# Designing a minibinder for a Hadarchaeum SHSP domain-containing protein

The target is an SHSP domain-containing protein from Hadarchaeum.

Target sequence: MVKLPMVAPEICAHYHSGQRYEIHVKLPMVKKENIELSFSKKGFCIKAPRDDVVFATCYKLELPVDTNRIKTKYYDVEGLLEIIAPLLKPVKTKRIPIE

Starting binder sequence: QLLINLGPGELVERKDGVVRFRNVPPKGEPVTEEEAEELLDELKEEYEVDEDDEDLVLLRNFARSVIIDPDSESARRLARSQIEGFRRVLAARQ

This is the structural model for those sequences.
């Protein structure tokens, strides 16, 4: 059998200061049911086989996330995996009045 | 802070709190399954990481998955890249 090459997928990430990570993984032509996504508090790995390649990689997160509140959505027409990972401890600030 | 890349992806854009990494095939020397396990054990011991540490478990499971199914030269290069990336993260903590 022919062994498929592995490539790292294109990833875009937006950190919403003190609140969450929003991560988009481009997985063109990948079927939703073939996506394997795993998280720890400070990292994630993805493996997504397609007919001709396997998308696979891992990333570390600088800040820990709440793995119980991670939400995903896959847009199969675009081949886009959206991951929303809230911080484990969201940053809170107070405005201090000037007297 | 954003993502720390453990793998071969290349940063191609950074603006307005967003980073983008492009597809890149894994490079470097491939590891065997035995070498991957040995490297992870060395990292665990060197940096005093617990065997059940979430990040170590995640990486060990990932490395096994990509080496065994599908086993290929690119998979073995990817495993090395990920393990070396993890070492960089552990080293930066201390």

Every structure and outcome here is computed, by comparing predicted interfaces, and none is measured.

## The target's K41 loop and N-terminal segment

Were the binder to carry E54K, how would it fare against the parent sequence, meaning the best design so far? Likely far worse, so E54 stays. This glutamate in the binder's second helix forms a salt bridge with the target's K41 and a hydrogen bond to its backbone. The variant cannot be placed reliably on the target, plausibly because lysine turns attraction into repulsion.

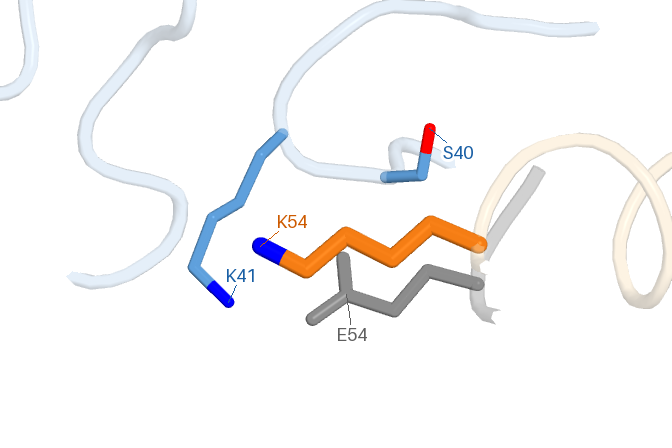
E54K laid onto the parent's pose near target S40 and K41, with the old side chain gray, the new one orange and target residues blue. Throughout, dashed lines are the polar contacts of just the one model drawn; the discussion ignores those that don't recur across predictions.

True or false: the S72T variant is predicted to bind less tightly than the parent sequence. False; it is predicted to bind more tightly and becomes the new parent. The loop serine only grazes the target's K3 and L4, whereas threonine rests against both and hydrogen bonds to the L4 backbone. Its extra methyl group probably improves the fit. The binder's D69 also gains a salt bridge with target K47, though its Q82 loses some contact with target T57.

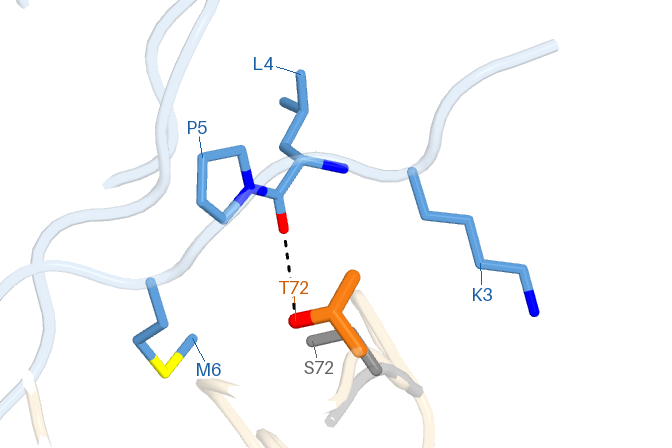
S72T beside target K3, L4, P5 and M6.

## Around the target's C58 and Y59

If we introduce F21Y, should we expect the binder to improve? No, expect no meaningful change, and F21 is retained. Either residue, in the binder's third strand, pairs its backbone with target I11 and leans on target Y59. The added hydroxyl appears to be tolerated without finding a partner.

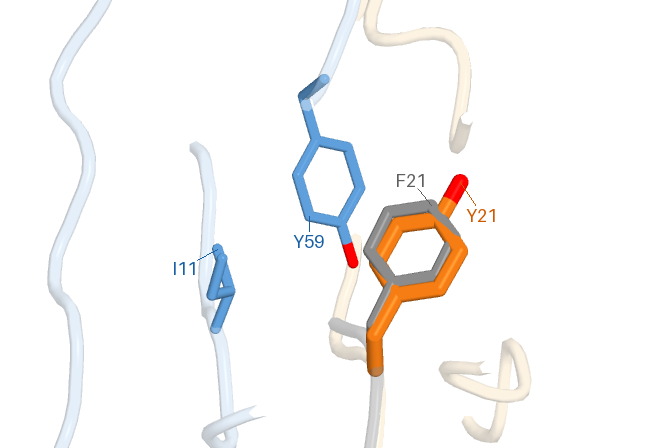
F21Y with target I11 and Y59.

Does G9I help or harm predicted binding? It harms it greatly and is dropped. The loop glycine hardly reaches target A8, while isoleucine makes a new contact with target Y59. However, the binder's P8 loses target A8, and its T72 loses both packing and hydrogen bond with target L4. The loop may need a backbone shape that glycine allows and a branched residue resists.

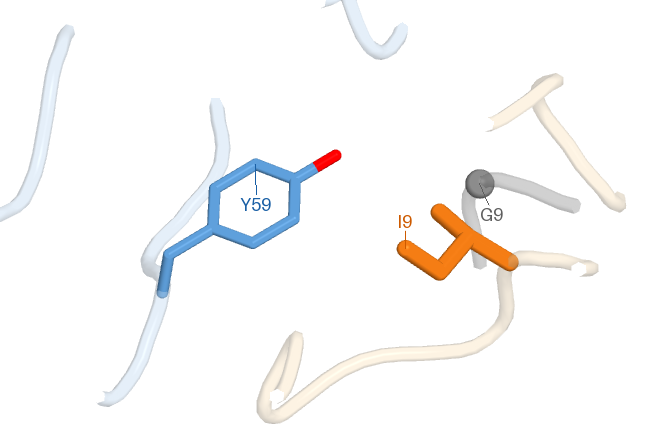
G9I with target Y59.

Is the variant with I4L and F62E predicted to improve on the parent sequence? No, it is a large step backward, and neither replacement is kept. I4, in the binder's first strand, pairs with the backbone of target K60 and touches K60 and E62. F62, in the second helix, covers target C45, A56, T57 and C58. The variant has no dependable modelled position. Putting a charge on that largely nonpolar patch is the likelier cause, but the two effects cannot be separated.

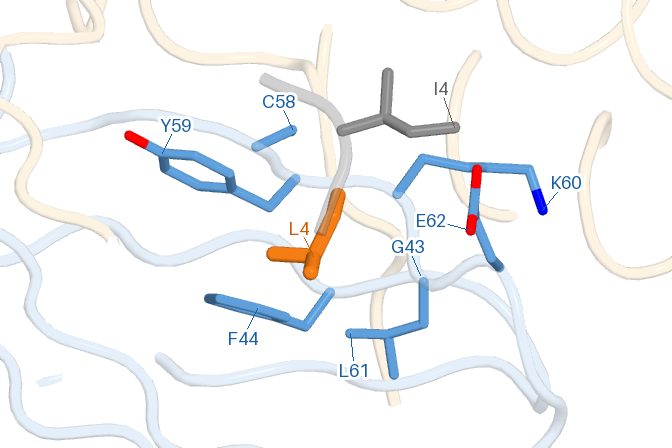
I4L laid onto the parent's pose, with target G43, F44 and C58 through E62.

## The binder's helices and the loop after its first strand

How would a binder carrying E54D and L58M fare against the parent sequence? Likely on par, so the parent stands. Aspartate keeps the hydrogen bond to the target's K41 backbone and touches S40, but lacks the salt bridge. L58, in the second helix, lies against target S38, G43, F44 and C45; methionine keeps these and adds F39 and S40. Elsewhere, binder Q82 regains its packing with target T57, while binder L6 loses a backbone hydrogen bond to target C58. Gains and losses may offset each other, or both replacements may be mild.

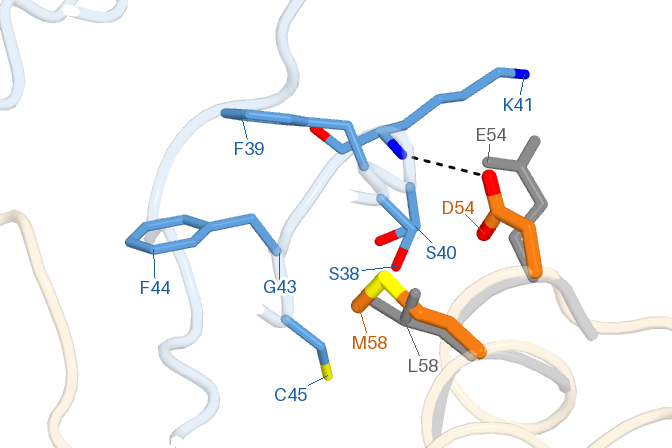
L58M and E54D with target S38 through K41 and G43 through C45.

True or false: the P8L variant is expected to bind less tightly than the parent sequence. True, predicted binding weakens, and proline stays. Both residues touch target A8 from this loop, but with leucine, hydrogen bonds disappear between binder L6 and target C58 and between binder Q82 and target T57. Proline's rigid ring may hold the loop in register with the target's strand.

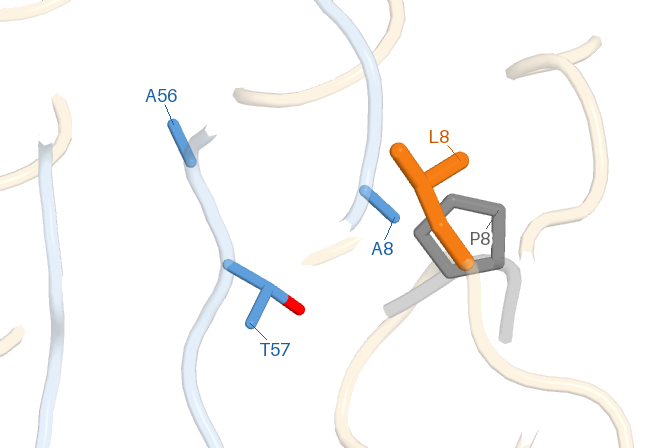
P8L with target A8, A56 and T57.

Should we expect V89P to improve the binder? No, expect a steep decline, which leaves the parent unchanged. V89 sits in the third helix against target K60, and the proline variant finds no convincing place on the target. Proline cannot donate the backbone hydrogen bond a helix needs, so the damage probably extends to the binder's own fold.

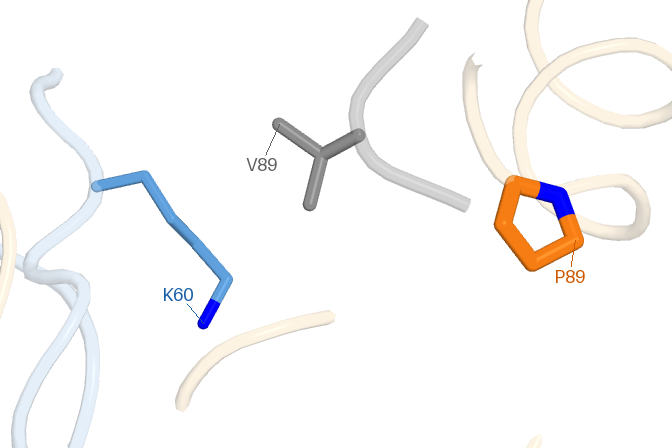
V89P laid onto the parent's pose beside target K60.

Is A75E predicted to help or harm binding? To harm it severely, so it is set aside. A75, also in the third helix, nestles against target M6. With glutamate, the modelled arrangement of the complex becomes uncertain. A larger, charged side chain seems a poor match for a close, nonpolar contact.

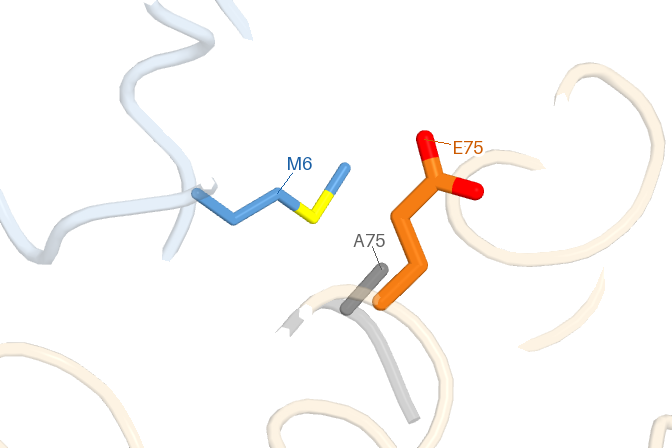
A75E beside target M6.

Is the L6F variant predicted to be an improvement on the parent sequence? No, it falls far behind, and L6 remains. In the loop after the first strand, both residues hydrogen bond to the backbone of target C58 and lie along C58, Y59 and K60. As with G9I, though, binder P8 loses target A8 and binder T72 loses target L4. The bulkier ring may shift the fit elsewhere, since its local contacts do not explain the drop.

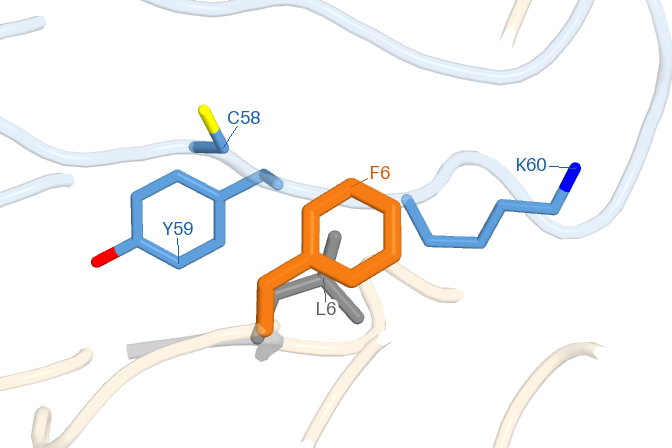
L6F with target C58, Y59 and K60.

## The target's stretch from M6 to E10

Were the binder to carry P25M and P70F, how would it fare? Likely better than the parent sequence, and both replacements are carried forward. P25, in a loop, has no consistent target contact, and methionine only brushes target P5, M6 and V7. At the end of the second helix, F70 keeps proline's contacts with target M6 and V54 and adds K47.

The binder's N23 also gains contacts with target P9 and E10, while backbone hydrogen bonds are lost from binder S65 and D69 to target K47 and from binder T72 to target L4. The aromatic ring plausibly covers more nonpolar surface, but neither replacement can be credited alone.

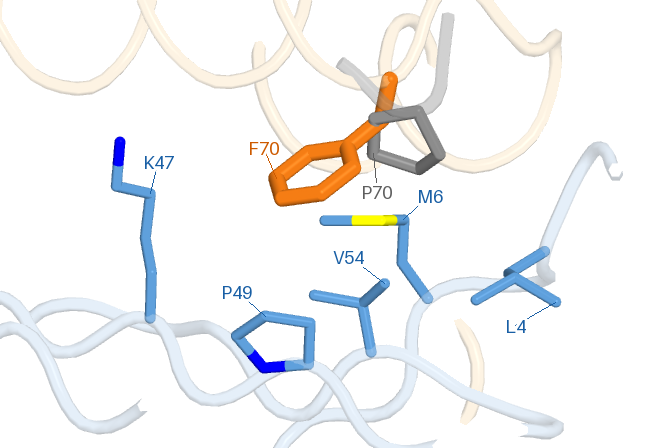
P70F with target L4, M6, K47, P49 and V54.

True or false: the R20Y variant is predicted to bind less tightly than the parent sequence. True, so the arginine is kept. From the third strand, R20 forms a salt bridge with target E10, although it also lies near the like-charged target K26. Tyrosine touches and hydrogen bonds to E10 but cannot pair with its charge. The salt bridge seems worth more than relief from the nearby lysine.

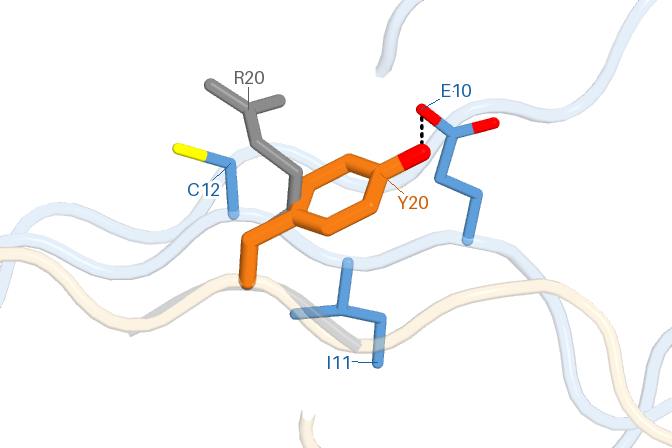
R20Y with target E10, I11 and C12.

If we introduce A75M, should we expect an improvement? No, expect a large decline, and alanine stays. Methionine reaches beyond target M6 to V54 and A56, and binder N23 picks up target A8. Yet the binder's V66 and F70 lose target M6, and its S74 loses target P5. The longer side chain appears to crowd out its neighbours. Together with A75E, this suggests that position 75 must be small, and that being nonpolar is not enough.

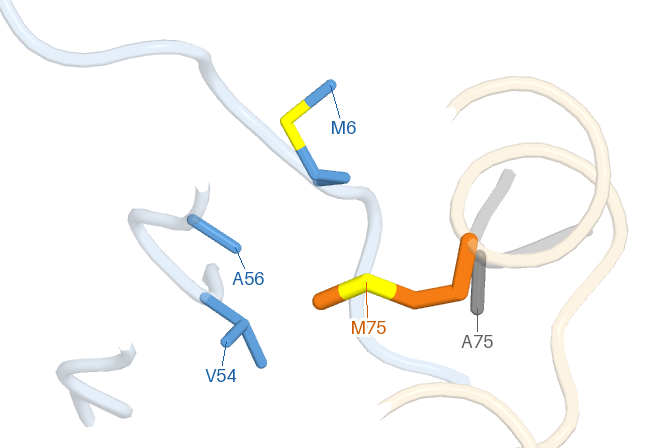
A75M with target M6, V54 and A56.

## The patch at the target's F44 and C45

Does L58Q help or harm predicted binding? It does considerable harm and is not adopted. Glutamine hydrogen bonds to target S40 and still touches F44 and C45, but gives up leucine's contacts with S38 and G43. The salt bridge from binder E54 to target K41 also goes. A new hydrogen bond apparently cannot repay the loss of hydrophobic cover here.

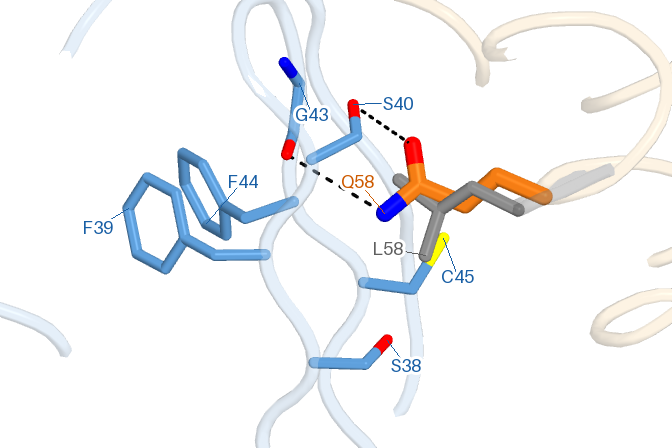
L58Q with target S38 through S40 and G43 through C45.

Is the variant with L58A and D71L predicted to improve on the parent sequence? No, it is a long step backward, and both are discarded. No trustworthy binding position emerges. Alanine would leave much of leucine's patch uncovered, whereas D71, in a binder loop, only skims target K3. That points toward position 58, although D71L could contribute by disturbing the loop.

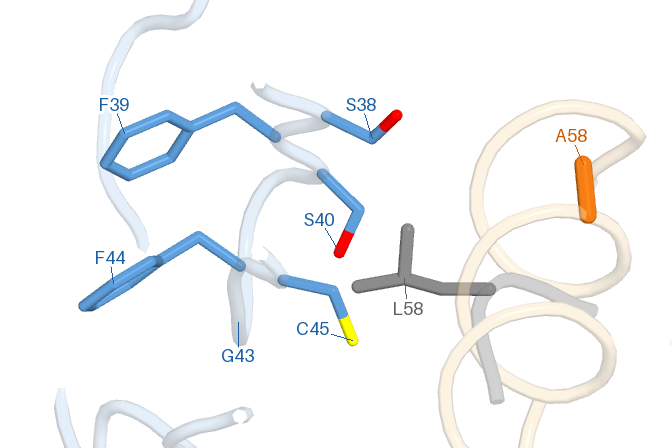
L58A with target S38 through S40 and G43 through C45.

How would a binder carrying L58E compare with the parent sequence? Likely far worse, so L58 remains. This variant also fails to settle reliably on the target, probably because burying a charge against F44 and C45 is costly. Of the replacements tried here, only methionine, alongside E54D, holds level, which suggests a need for both bulk and hydrophobicity.

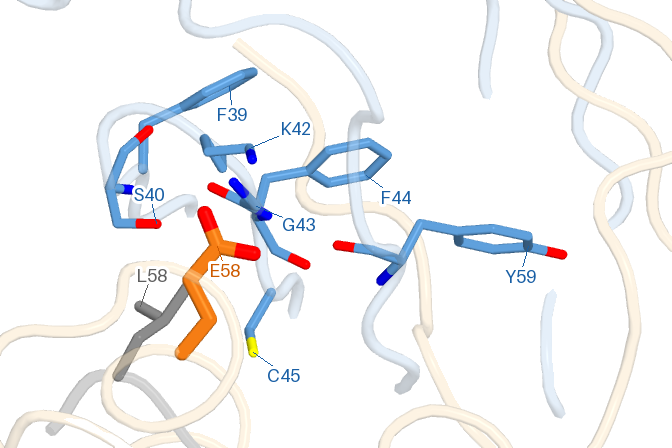
L58E laid onto the parent's pose, with target F39, S40, K42 through C45 and Y59.

## From the target's I11 back toward its N-terminus

True or false: the F21H variant is expected to bind less tightly than the parent sequence. True, and phenylalanine is retained. Histidine preserves the backbone pairing with target I11 and the contact with target Y59, and even adds a hydrogen bond to Y59. Since tyrosine is tolerated, the site may prefer a larger, more hydrophobic ring to histidine's small polar one.

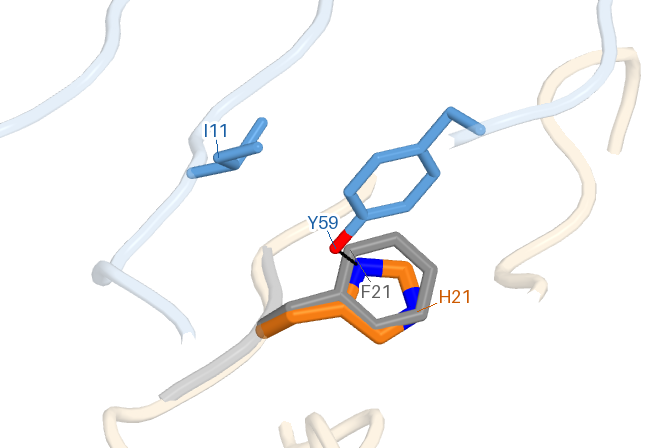
F21H with target I11 and Y59.

Should we expect the binder to improve with V24A? Yes, an improvement is expected, and this variant becomes the parent sequence. Both residues in this binder loop form a backbone hydrogen bond with target A8, and the neighbouring binder N23 loses its packing against target E10. The contacts do not explain the gain; a smaller side chain may simply let the loop sit more comfortably.

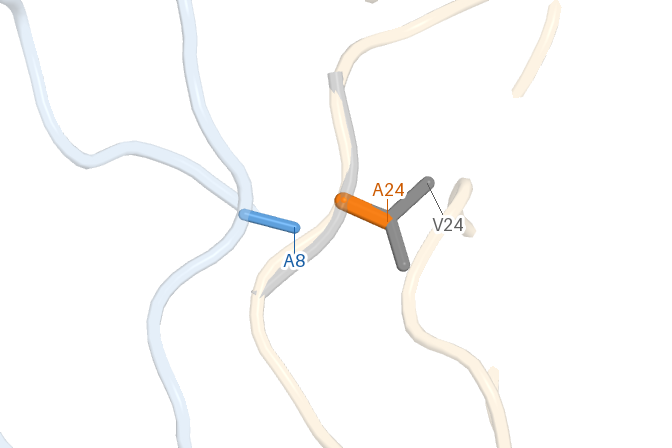
V24A with target A8.

Is S74Y predicted to help or harm binding? To harm it, so serine stays. Near the start of the third helix, S74 touches target P5 and M6 and hydrogen bonds to the M6 backbone. Tyrosine extends to target L4 but loses that bond, and binder P26 loses target M6. A short hydroxyl side chain seems better placed to reach the backbone without crowding.

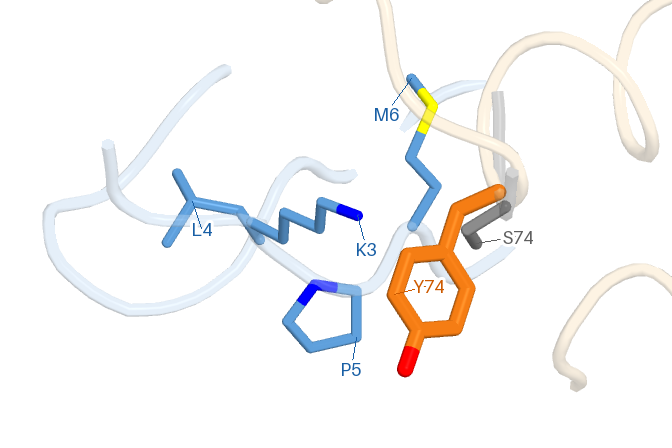
S74Y with target K3, L4, P5 and M6.

## What this target wants from a binder

The best design overall carries S72T, P25M, P70F and V24A, and is predicted to bind far better than the starting binder.

Final binder sequence: QLLINLGPGELVERKDGVVRFRNAMPKGEPVTEEEAEELLDELKEEYEVDEDDEDLVLLRNFARSVIIDFDTESARRLARSQIEGFRRVLAARQ

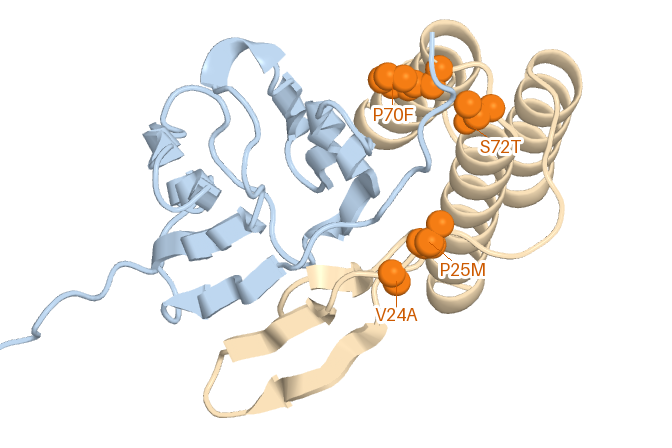
The whole final complex, with the target pale blue, the binder pale orange and side chains that differ from the start as orange spheres.

The predictions favor a binder that pairs its backbone with two stretches of the target: binder L2, I4 and L6 with target E62, K60 and C58, and binder G17, V19, F21 and A24 with target Y15, A13, I11 and A8. On the binder, they favor keeping L6, P8 and G9, a small residue at 24, and phenylalanine or tyrosine at 21.

Across the target's F44, C45 and A56, the models favor substantial hydrophobic side chains: leucine, or perhaps methionine, at binder position 58, and phenylalanine at 62, though that position is changed only in a pair. Around target M6, they favor a close-fitting binder cluster of V66, F70, a small A75 and a hydrogen-bonding S74, with T72 beside target K3. Complementary charges complete the modelled interface, with binder R20, E54, D55 and D69 facing target E10, K41, K60 and K47, respectively.

The predictions argue against a positive charge at binder position 54, polar residues at 58, added bulk at 6, 9, 74 or 75, and proline within the third helix. A new contact seldom appears to pay when it displaces those already in place.